# Substitutions in a minibinder against a bacterial DUF2753 domain-containing protein

The target was a bacterial DUF2753 domain-containing protein.

Target sequence: MTHQIWQRYMLEAENALGAGALGTAICLYQQALAEVYELSDGELDELASMRVATCHRLADFWRAMEEPAYELRYLKLASELVTALVPQCPNQECESLISELGCCRAALLSFLKRHPNPDIARLIQLQDQVQGCELIGRFRLN

Starting binder sequence: SFDEELEEIRQEFIRFLEEEGLAETPNGQEALRFLETFLEIFRRNPIDGDEAEDIEELRMIIRLLKIQLREQMERERRENR

Here is the predicted structure of the unmutated complex.
Amino acid sequence: MTHQIWQRYMLEAENALGAGALGTAICLYQQALAEVYELSDGELDELASMRVATCHRLADFWRAMEEPAYELRYLKLASELVTALVPQCPNQECESLISELGCCRAALLSFLKRHPNPDIARLIQLQDQVQGCELIGRFRLN
Amino acid sequence: SFDEELEEIRQEFIRFLEEEGLAETPNGQEALRFLETFLEIFRRNPIDGDEAEDIEELRMIIRLLKIQLREQMERERRENR
């Protein structure tokens, strides 16, 4: 099962990171990301969670390496990958998708506080417009 | 091209192993197999289609792998004395 393969890569990456094997850890996180791209089956909330978790671990890695450009790359990717799942939520509430979109927004805001950047502020404003008008409005927020 | 850059990275790593005397060691052979598997997965699944940025990140990852391998070799030499 590809879900089990993803989980193994993530656990092995965490173990490698704890052992100080940074090269092994980042390679395993990248292999986990490749599994996320291959995974099309499964529950929608599991797919969203895996996409955000993988991207945010990669962003955390690059933040620890003091590489804000690569950190930002994966924070943006997390938002894109979760947004891509929104059309697959038919007529039911998409609480876990909305929650993961909120996590992605919070991570971008945290990045902006550490690295002020007008382009990132505009990106967040654009995402808010899309979420408020098309995606989240259709699926209702209370 | 992207494929040419990936092959260049692989060859640079092979040259690194040879220069460090690691090419015939179990650790060096394992590291090369790991890298080759990683490069193939990355070739089939580029992060966002920006090939130049993908290559820059891969080169940073290779630096980290080289540092890690040197540290492994030093630990094994101390333990095998």

Every structure and outcome described here was predicted by computation, not measured.

## The contacts with target Tyr70 and Arg73

The first trial put serine in place of Glu56, a residue on the binder's third helix that only grazed target Tyr70. Predicted binding improved on the starting design, and this variant became the incumbent, the design on which further substitutions were made. Ser56 formed hydrogen bonds with Tyr70, including through backbone. Its short hydroxyl side chain probably suited a close approach to the tyrosine better than a long, charged glutamate did.

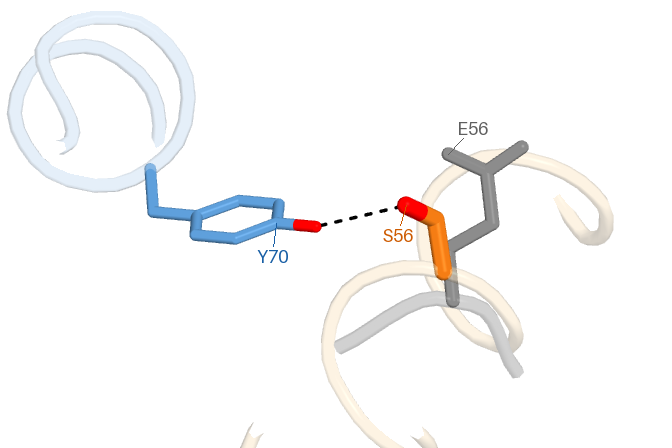
Serine (orange) in place of binder Glu56 (gray), with target Tyr70 (blue). Dashes in these pictures mark polar contacts in a single prediction; a bond that most other predictions lack is treated as absent in the text.

The second trial put tyrosine in place of Asp54, on the same helix, which had formed a salt bridge with target Arg73. With this substitution, affinity was expected to stay about level, and the incumbent was kept. Tyr54 lay against Arg73, while binder Glu53 traded its packing on that arginine for a backbone hydrogen bond. An aromatic ring can pack well on arginine, which may have made up for the lost charge pair.

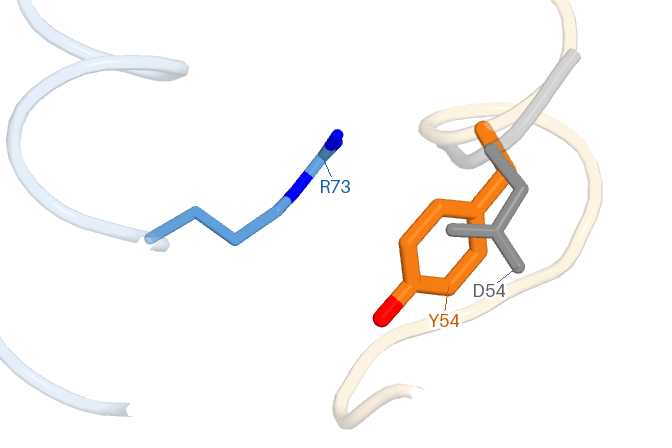
Tyrosine in place of binder Asp54, with target Arg73.

## The patch around target Gly23 and Cys27

Next came leucine in place of Phe34, which reached from the binder's second helix to target Thr24, Cys27 and Leu28. For this variant, modelled binding improved, and it became the incumbent. Leu34 kept Thr24 and Cys27 but let go of Leu28. Nearby, binder Thr37 gained contact with target Gln31, and binder Phe38 left Cys27. The helix may have settled more comfortably, although these contacts did not clearly explain the gain.

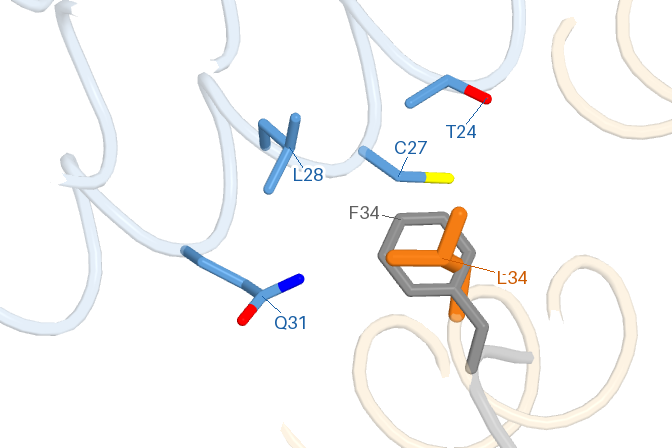
Leucine in place of binder Phe34, with target Thr24, Cys27, Leu28 and Gln31.

The fourth trial put alanine in place of Leu65, on the binder's third helix, which rested against target Gly23. The prediction was a large regression from the incumbent. No reliable bound arrangement emerged, so there were no new contacts to read. Glycine has no side chain and can leave a hollow on a helix surface; leucine plausibly filled this one, whereas alanine's methyl group would fall short.

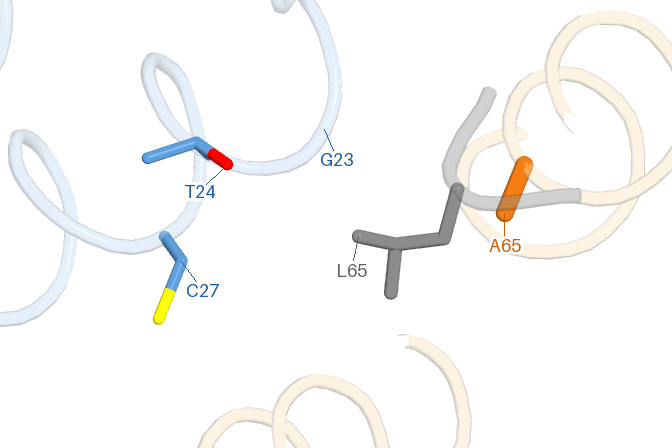
Alanine in place of binder Leu65, with target Gly23, Thr24 and Cys27.

Glutamine in place of Leu65 altered the same contact with target Gly23. With this substitution, affinity was expected to decrease, and leucine stayed. Gln65 only brushed target Cys27, binder Leu34 lost target Thr24, and binder Glu53 lost a salt bridge to target Arg73. Glutamine has roughly leucine's bulk but a polar tip, so taken with alanine it suggested that this position needed both size and hydrophobic character.

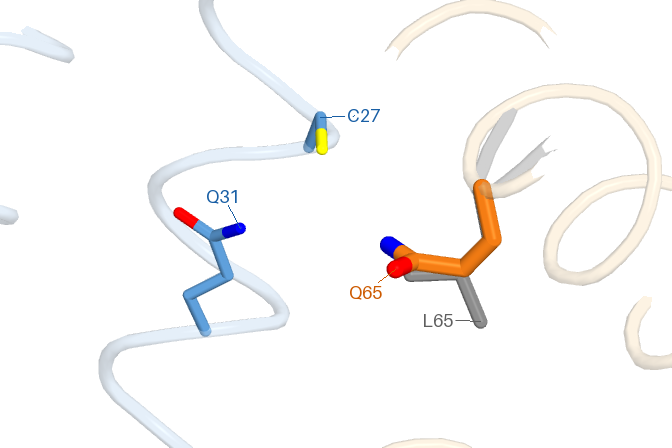
Glutamine in place of binder Leu65, with target Cys27 and Gln31 and the old binder laid onto the new pose.

## Target Gln30 and the surface from Trp62 to Tyr74

The sixth trial put aspartate in place of Glu57. From the binder's third helix, this glutamate hydrogen-bonded to target Trp62 and Tyr74, packed against both and against Tyr70, shared a backbone hydrogen bond with Tyr70, and formed a salt bridge with Arg73. For this variant, predicted binding deteriorated sharply, and it was set aside. The binder could not be placed with confidence. Aspartate keeps the charge but is one methylene shorter, and this particular incumbent apparently could not accommodate the reduced reach.

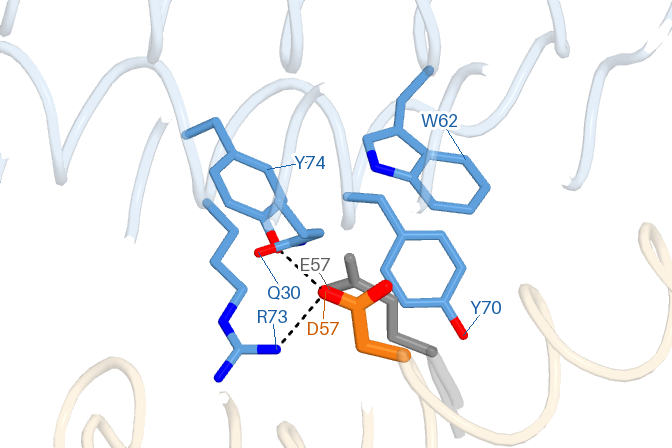
Aspartate in place of binder Glu57, with target Gln30, Trp62, Tyr70, Arg73 and Tyr74.

On the binder's second helix, the seventh trial put tyrosine in place of Phe38, whose ring lay against target Gln30. The prediction showed essentially no change from the incumbent, which was retained. Tyr38 touched target Cys27 and Gln30 and hydrogen-bonded to the latter, but binder Glu57 lost its hydrogen bond to target Trp62. The gain and the loss may have cancelled, which is why a new bond should be judged alongside the rest of the interface.

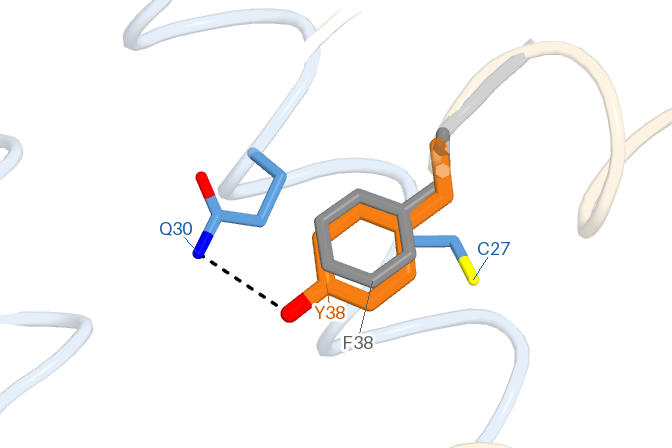
Tyrosine in place of binder Phe38, with target Cys27 and Gln30.

The eighth trial put tryptophan in place of Glu57, the binder's link to target Trp62, Tyr70, Arg73 and Tyr74. With this substitution, affinity was expected to fall steeply, so glutamate remained. The prediction offered no trustworthy complex. Although the surroundings were aromatic, a bulky indole probably fitted poorly, and it could neither accept hydrogen bonds as a carboxylate does nor balance the arginine's charge.

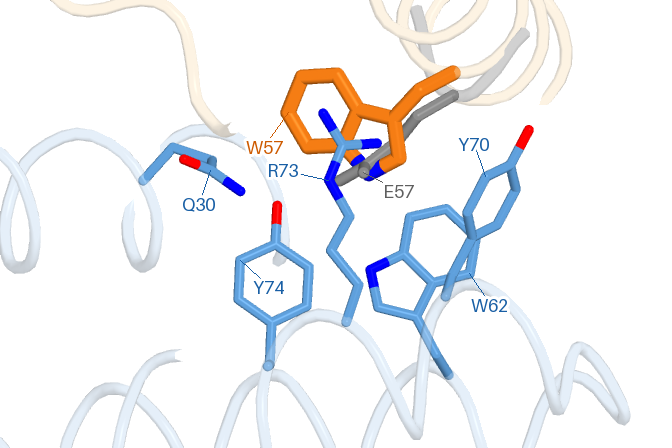
Tryptophan in place of binder Glu57, with target Gln30, Trp62, Tyr70, Arg73 and Tyr74.

Then came glutamate in place of Asp54, the binder's other established salt-bridge partner for target Arg73. For this variant, modelled binding deteriorated greatly, and aspartate was kept. Glu54 made only marginal contact with the arginine. Since neutral tyrosine had been tolerated here, a good fit against Arg73 seemed to matter more than negative charge alone.

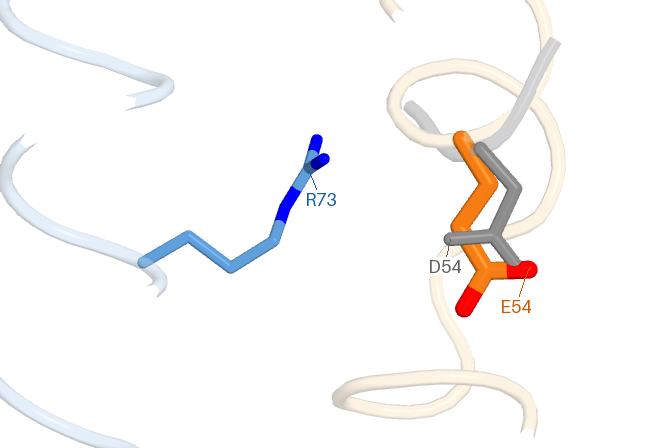
Glutamate in place of binder Asp54, with target Arg73.

The tenth trial put alanine in place of Glu57, again where the binder met target Arg73 and its aromatic neighbours. The computed result was a large regression from the incumbent, which stood. No dependable binding pose was found. Alanine is too small to crowd the site, so the likely cause was the loss of glutamate's hydrogen bonds, salt bridge and packing.

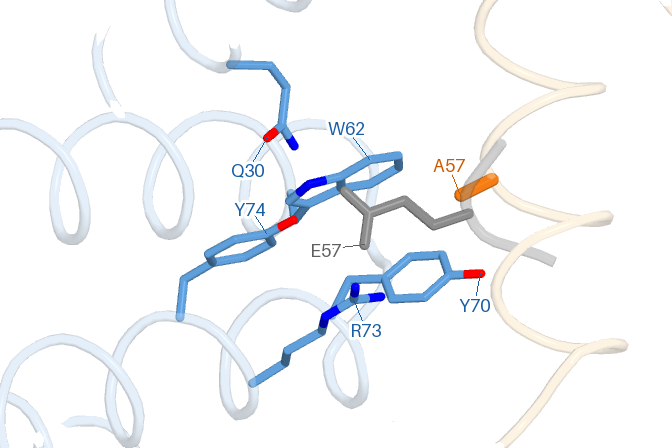
Alanine in place of binder Glu57, with target Gln30, Trp62, Tyr70, Arg73 and Tyr74.

The eleventh trial put isoleucine in place of Ser56, the binder residue hydrogen-bonded to target Tyr70. With this substitution, affinity was expected to drop markedly, and serine stayed. Ile56 scarcely met Tyr70, and binder Glu53 lost its salt bridge to target Arg73. Isoleucine is branched and has no hydroxyl, so this result, like the comparison with glutamate, pointed to a preference for a small polar residue.

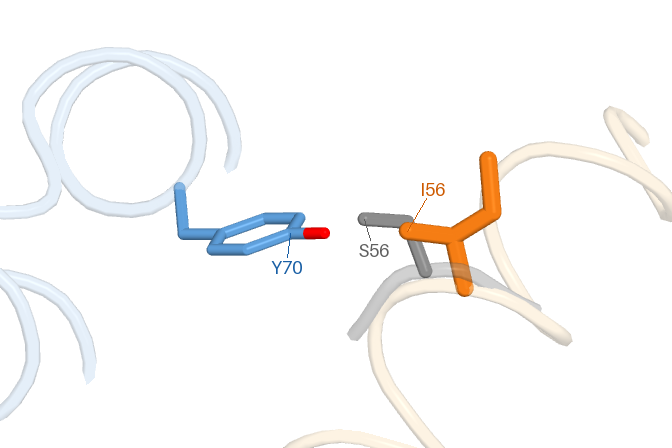
Isoleucine in place of binder Ser56, with target Tyr70.

## The hydrophobic contacts at target Ala34 and Phe61

The twelfth trial put valine in place of Ile41, which packed from the binder's second helix onto target Gln31 and Ala34. For this variant, predicted binding persisted about unchanged, and isoleucine was retained. Val41 held only Ala34, while binder Phe38 took over from Leu34 in touching target Cys27. A slightly smaller branched hydrophobic residue appeared to be sufficient here.

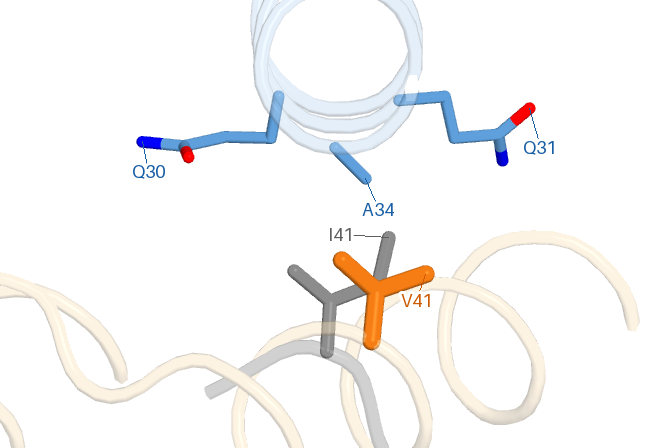
Valine in place of binder Ile41, with target Gln30, Gln31 and Ala34.

Next was tyrosine in place of Leu64, on the binder's third helix, which nestled among target Phe61, Trp62 and Met65. Predicted binding regressed from the incumbent, and the substitution was dropped. Tyr64 kept Met65 and reached target Leu22, but lost both aromatic partners. Its long, rigid side chain probably could not sit in the hydrophobic cluster as leucine had.

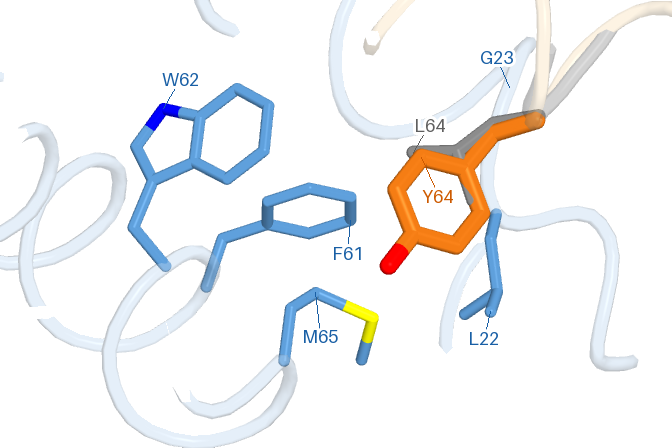
Tyrosine in place of binder Leu64, with target Leu22, Gly23, Phe61, Trp62 and Met65.

## The neighbourhood of target Cys27 and Gln30

The fourteenth trial put asparagine in place of Phe38, the binder ring resting on target Gln30. With this substitution, affinity was expected to increase greatly, and the variant became the incumbent. Asn38 hydrogen-bonded to the backbone of target Cys27 and packed against Cys27 and Gln30. Binder Phe42 also gained contact with Gln30, as did binder Glu53 and Ser56 with target Tyr70. A compact amide bonded to the backbone may have seated the binder more closely than either phenylalanine or tyrosine allowed.

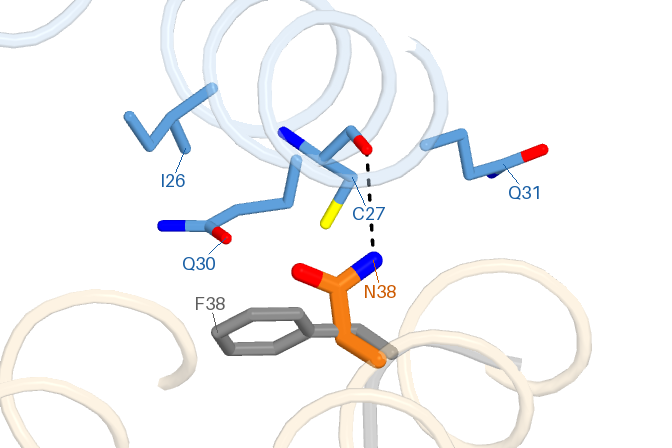
Asparagine in place of binder Phe38, with target Ile26, Cys27, Gln30 and Gln31.

Aspartate in place of Glu57 was then tried on this incumbent, in which the glutamate hydrogen-bonded to target Gln30 besides engaging Trp62, Tyr70, Arg73 and Tyr74. For this variant, modelled binding remained about the same, and glutamate was kept. Asp57 retained the Arg73 salt bridge, the Tyr74 hydrogen bond and packing on both tyrosines, but lost Gln30 and Trp62. Among other shifts, binder Arg44 gained a salt bridge to target Glu38, and binder loop residues Pro46 and Ile47 replaced Asn45 against target Tyr37.

The same substitution had been very costly in the sixth trial, and the two backgrounds differed only at position 38. Asn38 presumably steadied the interface enough to tolerate the shorter acid.

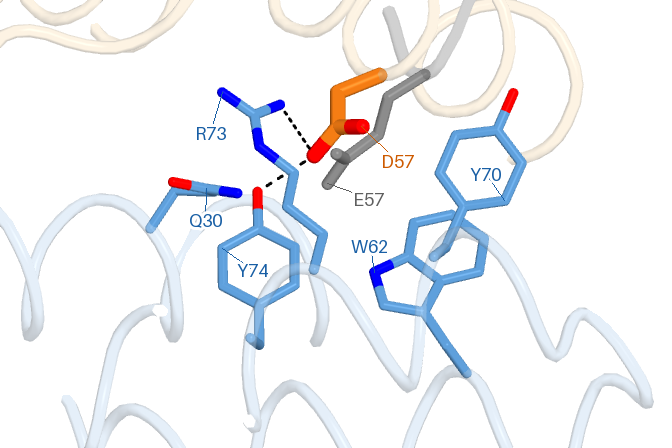
Aspartate in place of binder Glu57, with target Gln30, Trp62, Tyr70, Arg73 and Tyr74.

The sixteenth trial put tyrosine in place of Leu34, the binder residue lying on target Thr24 and Cys27. The prediction showed no real change from the incumbent, so leucine remained. Tyr34 kept both contacts and added target Leu28, much like the original phenylalanine. Reaching Leu28 seemed to bring little, though a ring carried no evident penalty in this background.

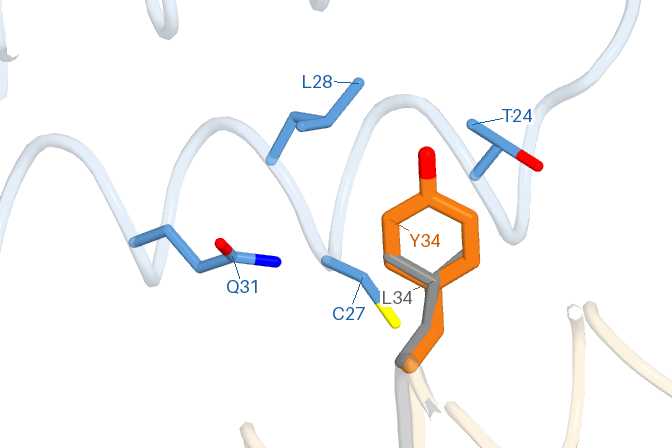
Tyrosine in place of binder Leu34, with target Thr24, Cys27, Leu28 and Gln31.

Asparagine in place of Leu34 changed the same partner of target Thr24 and Cys27. With this substitution, affinity was expected to hold roughly steady, and the incumbent stayed. Asn34 touched only Cys27. With aliphatic, aromatic and polar residues faring alike, position 34 probably bore little of the load once Asn38 was present.

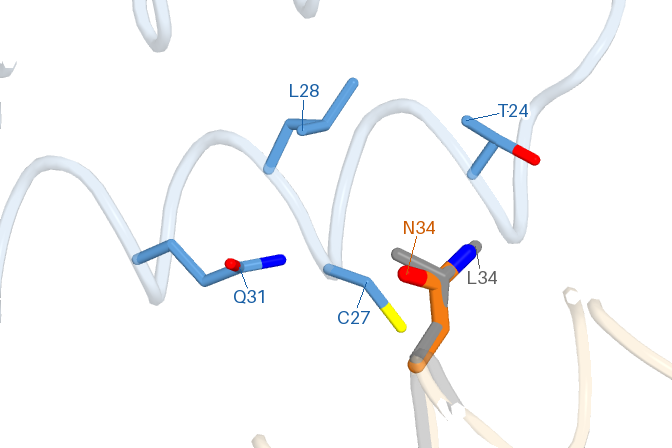
Asparagine in place of binder Leu34, with target Thr24, Cys27, Leu28 and Gln31.

## The interface as a whole

The best design overall came from the fourteenth trial and carried leucine in place of Phe34, asparagine in place of Phe38 and serine in place of Glu56. Its predicted binding was far better than that of the starting design, and its interface was modelled with confidence.

Final binder sequence: SFDEELEEIRQEFIRFLEEEGLAETPNGQEALRLLETNLEIFRRNPIDGDEAEDISELRMIIRLLKIQLREQMERERRENR

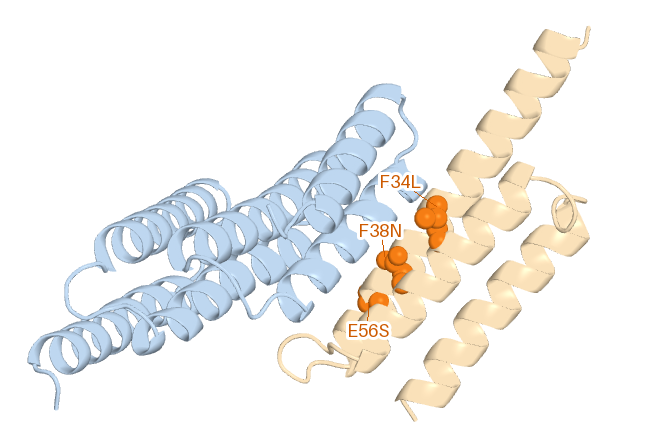
The final complex, with the target in pale blue, the binder in pale orange and the substituted side chains Leu34, Asn38 and Ser56 as orange spheres.

The predictions favored a binder with well-fitted polar contacts flanked by aliphatic packing. The polar contacts came from a compact amide at position 38 bonded to the backbone of target Cys27, a small hydroxyl residue at 56 beside target Tyr70, and an acid at 57 engaging target Arg73 and Tyr74, with glutamate the safer choice. Position 54 needed to stay against Arg73, as aspartate and tyrosine both did. Leucine was preferred at 64, against target Phe61, Trp62 and Met65, and at 65, over target Gly23. Position 41 accepted isoleucine or valine, and 34 was permissive alongside Asn38.

The predictions disfavored alanine or tryptophan at 57, aspartate there while Phe38 remained, glutamate at 54, isoleucine or glutamate at 56, tyrosine at 64, and a small or polar side chain at 65.